# Mutational analysis of an antibody Fv against a bacterial HMA domain

The target was a bacterial protein containing a heavy-metal-associated (HMA) domain, with the sequence: MSEIEFYVPAMHCAHCIHTIKMELHELNGVRAVEADLSSKKVRVQYEAPATPESIEKLLVEINYPPQKA

The site was a largely helical surface that mixed histidines and charged residues with exposed nonpolar side chains. The starting antibody Fv had the sequence: VH: EVQLVESGGGLVQPGGSLRLSCAASGFETYRRRGNWVRQAPGKGLEWVGQIGGKHKDYTTHYAESVKGRFTISRDDSKNSLYLQMNSLKTEDTAVYYCARFNVDDGAKYYWGQGTTVTVSS VL: DIVMTQTPLSLSVTPGQPASISCKSSQSLDQATPYVFFNWVLQKPGQSPQRLIYETSFRDSGVPDRFSGSGSGTDFTLKISRVEAEDVGVYYCMQSPRPYTFGQGTKLEIK

A model of the two together, with the target as the first chain:
Amino acid sequence: MSEIEFYVPAMHCAHCIHTIKMELHELNGVRAVEADLSSKKVRVQYEAPATPESIEKLLVEINYPPQKA
Amino acid sequence: EVQLVESGGGLVQPGGSLRLSCAASGFETYRRRGNWVRQAPGKGLEWVGQIGGKHKDYTTHYAESVKGRFTISRDDSKNSLYLQMNSLKTEDTAVYYCARFNVDDGAKYYWGQGTTVTVSS
Amino acid sequence: DIVMTQTPLSLSVTPGQPASISCKSSQSLDQATPYVFFNWVLQKPGQSPQRLIYETSFRDSGVPDRFSGSGSGTDFTLKISRVEAEDVGVYYCMQSPRPYTFGQGTKLEIK
């Protein structure tokens, strides 16, 4: 089990959090997703076949691109 | 403005086939799952099946009551969802709704107005 | 398969009075694999269904704050603090996104 954190500045409301959780949980290997509006941080617990790259790609595809913190 | 419009319902005999369509306008649907839900006269809502978006490789799932007889497909270039119904039974009589997420509206669920399928001799 | 059981199956409420609807799932939604979300859906007379509450407690756009959702595990509740005439219809609990499973519905009427 691995963990990664993303800075997602486009995440600004409860609907944004729900969208991100819904989409990330559908990736094979994603086990938990936590998001915080004040910090704009999304924390993902994952295992194979999920990878940091597949998680980031999905975030970009749903218009919540991560940025470097 | 977001709209979902179902079509293709009608009267059909047992053993027959129908193809339902659901056209979406006002939002992008290619990344989102699409669902078919039905409601028999005087009854509650029953999920029929789901098709995933492009990132899920369009994987489908079906309720046991329709598995093997119904097929969900989509055409993202037409923003459309389809339900092919074969080997229809009288218990398939219902109003059929499509339901889809609107990505631009924070994962809000939208439902069409429904199309009526009547399976009777 | 997860079964969603609603109580009561019907309510008759005087305008201005509170209402409460319970939904129990046959398995804990917190432990579901794949992960699922709990929702409330309203179907007003002659209309298509519409989502009221997503992720247990979040109101959808345009839903009045007199509606509130709560719960965890197997036990979930929808409360209406003061029922209005426009609230009539059938309320369904539902899990999503896969599989969708609906409760049998609770019909709310104005007395």
């Amino acid at each position: 089990m691995s963990e990664i954190e993303f800075y997602v500045p486009a995440m600004h409301c409860a609907h944004c959090i729900h969208t991100i959780k819904m989409e990330l949980h559908e990736l094979n290997g994603v086990r938990a997703v936590e998001a915080d509006l004040s910090s704009k941080k999304v924390r993902v617990q994952y295992e194979a076949p999920a990878t940091p790259e597949s998680i980031e790609k999905l975030l970009v595809e749903i218009n919540y691109p991560p940025q470097k913190a | 403005e977001v709209q979902l419009v179902e079509s293709g319902g009608g009267l059909v005999q047992p053993g027959g086939s129908l193809r339902l369509s659901c056209a979406a306008s006002g939002f992008e649907t290619y990344r989102r799952r699409g669902n078919w839900v039905r409601q028999a006269p005087g009854k509650g809502l029953e999920w029929v099946g789901q098709i995933g978006g492009k990132h899920k490789d369009y994987t489908t799932h079906y309720a046991e009551s329709v598995k093997g007889r119904f097929t969900i497909s989509r055409d993202d270039s037409k923003n459309s969802l389809y339900l092919q119904m074969n080997s229809l039974k009288t218990e398939d009589t219902a109003v059929y709704y499509c339901a889809r997420f609107n990505v631009d509206d924070g994962a809000k669920y939208y439902w069409g107005q429904g199309t009526t399928v009547t399976v009777s001799s | 398969d997860i079964v969603m059981t609603q109580t009561p199956l019907s309510l008759s409420v005087t305008p201005g009075q509170p209402a409460s609807i319970s939904c129990k799932s046959s398995q804990s939604l917190d432990q579901a694999t794949p992960y699922v979300f709990f929702n409330w859906v309203l179907q007003k007379p002659g209309q298509s269904p519409q989502r009221l509450i997503y992720e247990t407690s979040f109101r959808d756009s345009g839903v009045p704050d007199r509606f509130s959702g709560s719960g965890s595990g197997t036990d979930f509740t929808l409360k209406i603090s003061r029922v209005e005439a426009e609230d009539v219809g059938v309320y369904y609990c539902m899990q999503s996104p896969r599989p969708y499973t609906f409760g049998q519905g609770t019909k709310l009427e104005i007395k």

Residues are numbered sequentially along each chain, not by an antibody convention. Initially, the light chain lay against target A14, H15, H18, K21, M22 and H25, while the heavy chain met target T19, M22, E23, E26, L58 and E61. All structures and binding outcomes described here were computed, not measured. Each step mutated the best design so far, termed the reference, and was compared with it.

1. When the starting design received heavy-chain R32S and light-chain Y35R, Y54E and F58L, it was predicted to bind much more strongly. At light-chain framework position 54, tyrosine had hydrogen-bonded to the backbone of target H15, whereas glutamate bonded to both H15 and H18. Light-chain R35 and L58 kept their predecessors' contacts with target H25 and A14, respectively. Heavy-chain S32 gave up a salt bridge to target E23, while heavy-chain R31 gained contact with target I62 and N63. The step did not separate these contributions, and all four mutations entered the new reference.

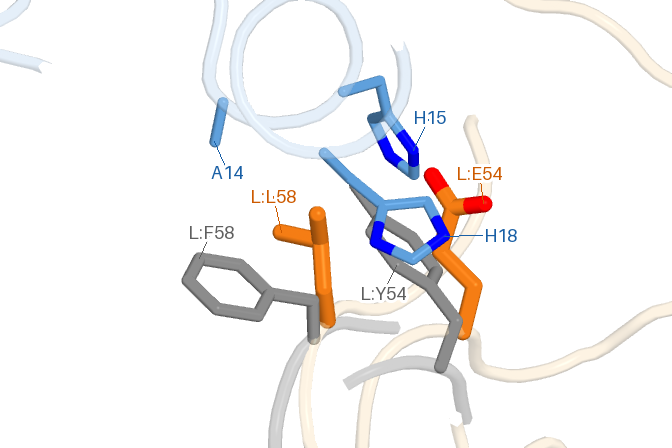
Light-chain Y54E and F58L beside target A14, H15 and H18, with old side chains in gray, new ones in orange and target residues in blue. Each close-up shows one of several predicted models, with close polar atoms joined by dashes; a bond that most other predictions lack is treated as absent in the text.

2. Heavy-chain R33Y, K56W and F101H were evaluated with light-chain L58K, and the verdict was a large predicted loss. Heavy-chain R33 and K56 had both formed salt bridges with target E23 and E26, and the variant could not be placed reliably. Removing positive charge from this acidic patch was a plausible cause, although the other mutations may have contributed.

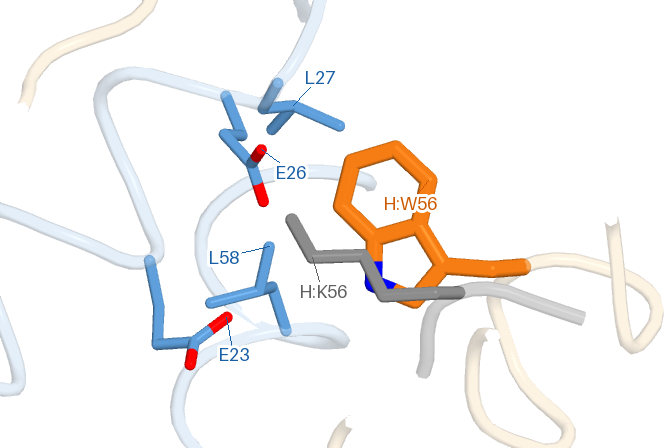
Heavy-chain K56W, overlaid on the reference pose, with target E23, E26, L27 and L58.

3. The next step concerned light-chain E55I, which greatly harmed predicted binding. In CDR-L2, the glutamate had made a hydrogen bond to target H18 and a salt bridge to target K21. Isoleucine could supply neither, which probably explained why no dependable binding mode emerged.

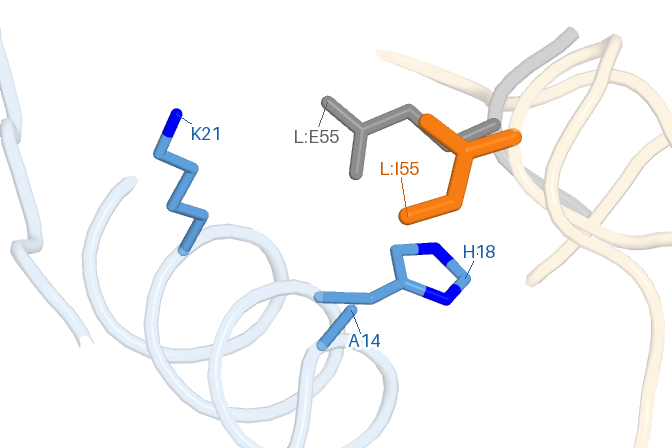
Light-chain E55I with target A14, H18 and K21.

4. For the variant combining heavy-chain R31E and F101L with light-chain R35Y and L58A, modelled binding was far weaker than that of the reference. Heavy-chain R31 had hydrogen-bonded to the backbone of target E61 and rested against I62 and N63. Glutamate could not donate that bond and may have been repelled by E61, but the variant's placement was uncertain and no mutation could be singled out.

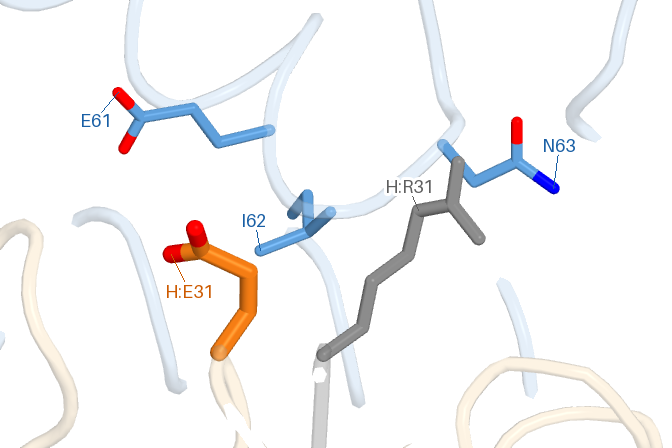
Heavy-chain R31E with target E61, I62 and N63.

5. With heavy-chain H55Y, the antibody was predicted to bind more strongly. This CDR-H2 position kept its hydrogen bond to target E23 and its contacts with E61 and I62, and now also reached target L58. The longer aromatic side chain apparently covered more nonpolar surface while still satisfying the carboxylate. This variant became the reference.

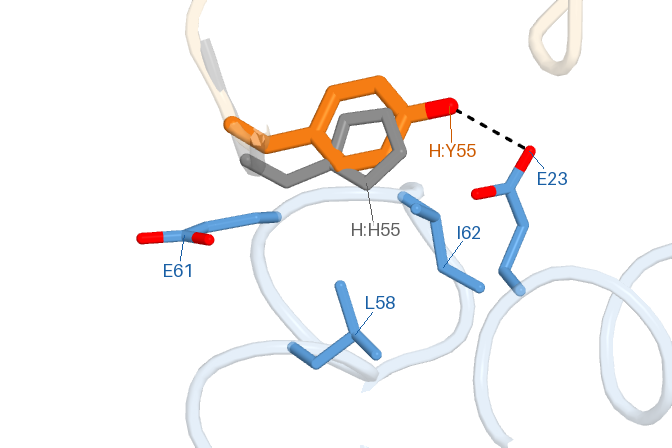
Heavy-chain H55Y with target E23, L58, E61 and I62.

6. Evaluation of heavy-chain D104N returned a predicted loss. The CDR-H3 aspartate had only grazed target N63, and asparagine formed a hydrogen bond to it. However, heavy-chain R31 lost contact with N63, and heavy-chain K56 lost its salt bridges to target E23 and E26. These losses may have outweighed the new bond.

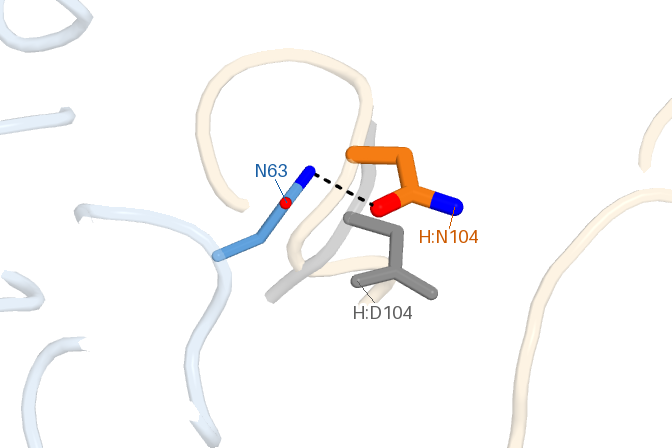
Heavy-chain D104N beside target N63.

7. The reversion light-chain E54Y came next, and it reduced predicted binding. Tyrosine still lay against target H15 and H18 and bonded to the H15 backbone, but contacts elsewhere lapsed, including that of light-chain L58 with target A14. By isolating this position, the step suggested that glutamate had contributed to the gain in step 1.

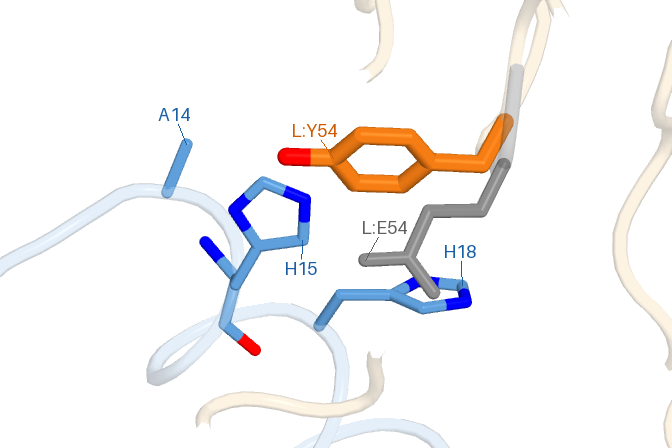
Light-chain E54Y with target A14, H15 and H18.

8. The light-chain R35L variant had weaker computed binding than the reference. Both side chains rested against target H25 from CDR-L1, so the contacts did not explain the preference for arginine.

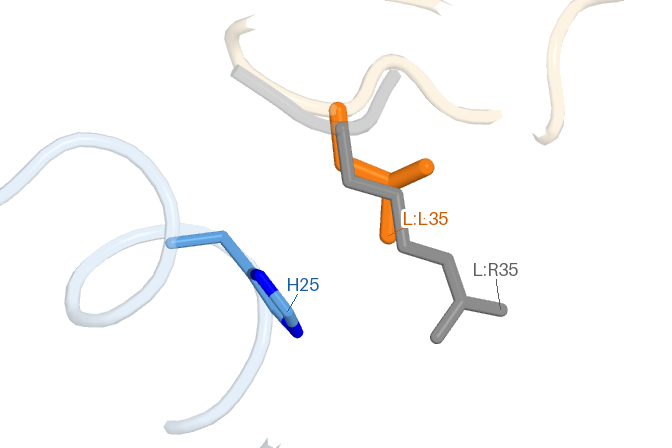
Light-chain R35L beside target H25.

9. Given light-chain A32P, the antibody was expected to bind much less strongly. Alanine had made no lasting target contact, and proline merely brushed target H25 and target R31. Light-chain P34 lost contact with target E26, as did heavy-chain V103 with target T19. Proline restricts the backbone and may have reshaped CDR-L1.

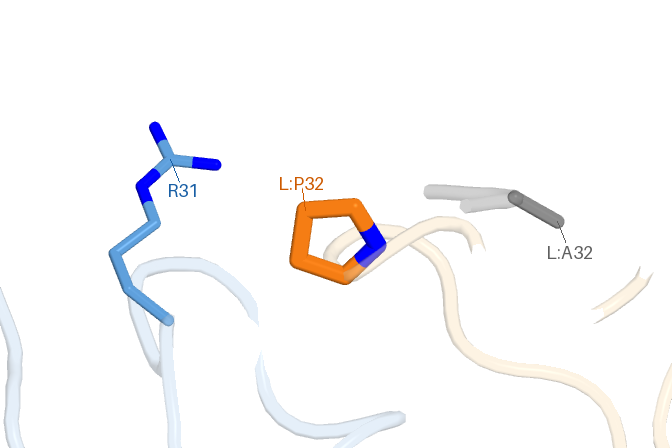
Light-chain A32P near target R31, with the earlier binder overlaid on the variant's pose.

10. Heavy-chain Y55R, K56Y, F101N and D104T were assessed together, and the result was a predicted loss. Heavy-chain R55 formed a salt bridge with target E23 but no longer reached target L58. Heavy-chain Y56 replaced the lysine's salt bridges with a hydrogen bond to target E23 and packing against E26. Heavy-chain N101 lost the phenylalanine's contacts with target T19 and M22, while T104 remained marginal. Reduced nonpolar contact was one possible cause among several.

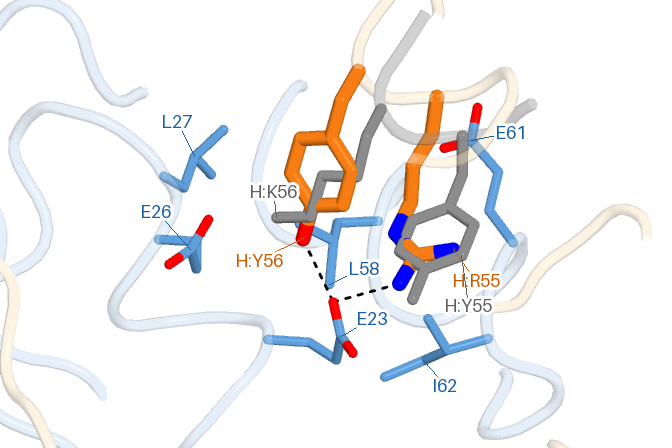
Heavy-chain Y55R and K56Y with target E23, E26, L27, L58, E61 and I62.

11. The following step introduced light-chain E54D, which sharply lowered predicted binding. Aspartate touched target H15 and H18, as glutamate had, and hydrogen-bonded to both, so local contacts did not account for the decline. Light-chain P34 lost contact with target E26, and the shorter side chain may have required the light chain to shift.

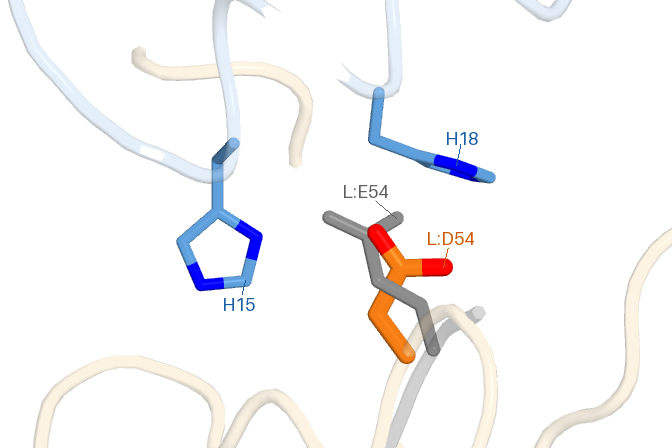
Light-chain E54D with target H15 and H18.

12. For light-chain R98N, modelled binding was far weaker than that of the reference. The CDR-L3 arginine had formed a salt bridge with target E26, which the short, neutral asparagine scarcely reached. New heavy-chain contacts, from D104 to target N63 and from A107 to target T19, apparently did not compensate for the missing charge pair.

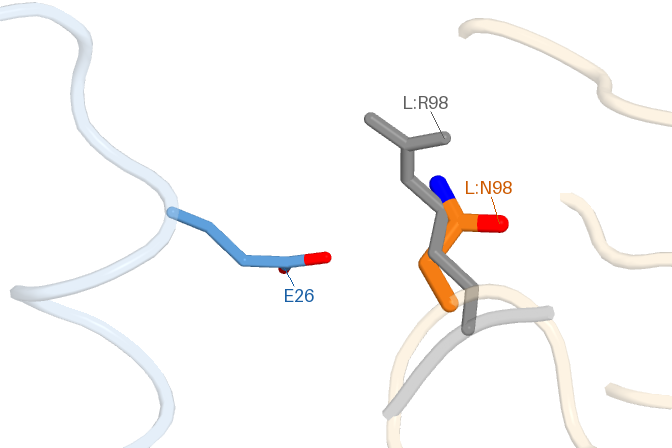
Light-chain R98N beside target E26.

13. When light-chain P34R, F37L, D60Y and R98Y were combined, the antibody was predicted to bind much less strongly. In the reference, light-chain F37 had covered target H18, K21 and M22, light-chain P34 and R98 had engaged target E26, and light-chain D60 had skimmed target H15. The variant had no trustworthy placement. Removal of R98 was a likely contributor given step 12, but the individual effects remained unresolved.

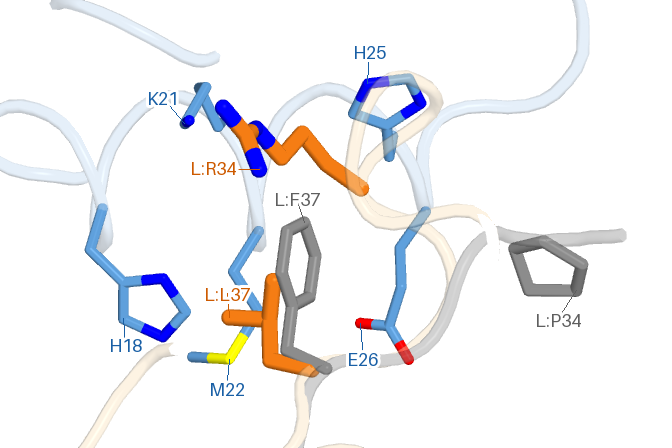
Light-chain F37L and P34R, overlaid on the reference pose, with target H18, K21, M22, H25 and E26.

14. Assessment of light-chain R35H gave a large predicted loss. Histidine preserved the contact with target H25, although neighbouring light-chain P34 parted from target E26. These small changes did not explain the size of the effect. Since leucine had also fallen short, arginine's length or charge may have mattered.

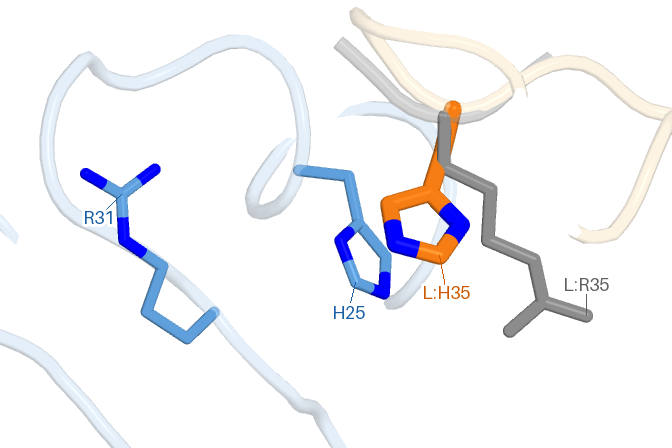
Light-chain R35H with target H25 and target R31.

15. This step examined light-chain E55Q, which severely impaired predicted binding. The glutamate had engaged target H18 and K21, and without it no credible complex was obtained. Glutamine retained similar size and hydrogen-bonding ability but lacked the charge. Taken with step 3, this pointed to the salt bridge with K21 as the important feature.

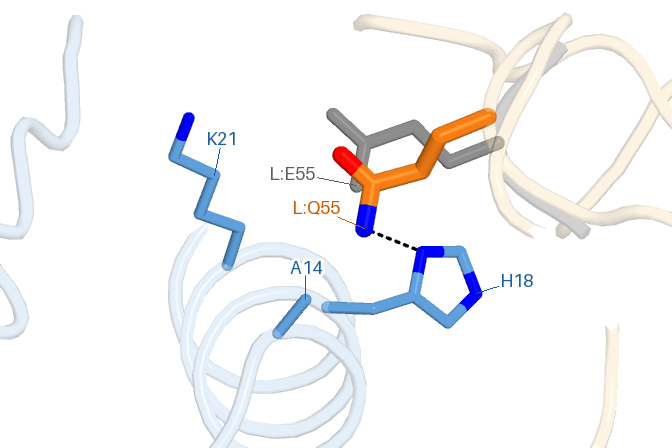
Light-chain E55Q with target A14, H18 and K21.

The best design overall was that of step 5, carrying heavy-chain R32S and H55Y with light-chain Y35R, Y54E and F58L. Its predicted binding was far better than that of the starting design, although its interface was modelled with only moderate confidence. Its sequence was: VH: EVQLVESGGGLVQPGGSLRLSCAASGFETYRSRGNWVRQAPGKGLEWVGQIGGKYKDYTTHYAESVKGRFTISRDDSKNSLYLQMNSLKTEDTAVYYCARFNVDDGAKYYWGQGTTVTVSS VL: DIVMTQTPLSLSVTPGQPASISCKSSQSLDQATPRVFFNWVLQKPGQSPQRLIEETSLRDSGVPDRFSGSGSGTDFTLKISRVEAEDVGVYYCMQSPRPYTFGQGTKLEIK

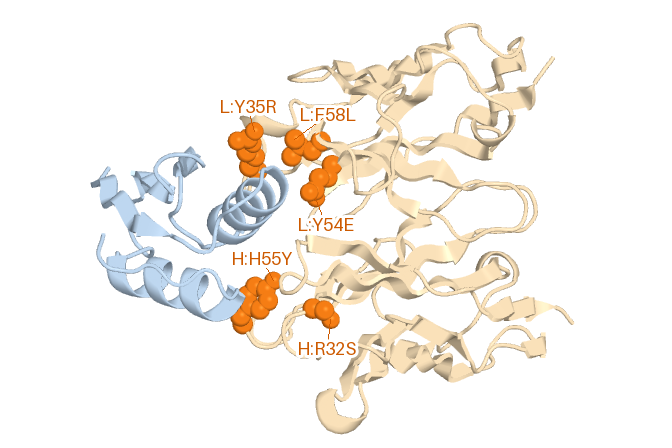
The whole final complex, with the target in pale blue, the binder in pale orange and side chains differing from the start as orange spheres.

The predictions favored a binder that matched the charges on both sides of the site. Facing target H15, H18 and K21, they favored glutamate at light-chain positions 54 and 55. Charge appeared decisive at 55, whereas length also seemed to matter at 54. Facing target E23 and E26, they favored basic residues, namely light-chain R98 and, on evidence from combined mutations only, heavy-chain R33 and K56. Tyrosine was preferred at heavy-chain position 55, where it spanned target E23 and L58, and arginine at light-chain position 35, beside target H25. Heavy-chain F101 and light-chain F37 provided aromatic cover for target M22, and heavy-chain R31 held the backbone of target E61, though none of these was mutated alone.

The predictions argued against neutralizing light-chain E55 or R98, shortening light-chain E54, placing leucine or histidine at light-chain position 35, and introducing proline at light-chain position 32. They also did not reward an added hydrogen bond from heavy-chain position 104 when established salt bridges were lost alongside it.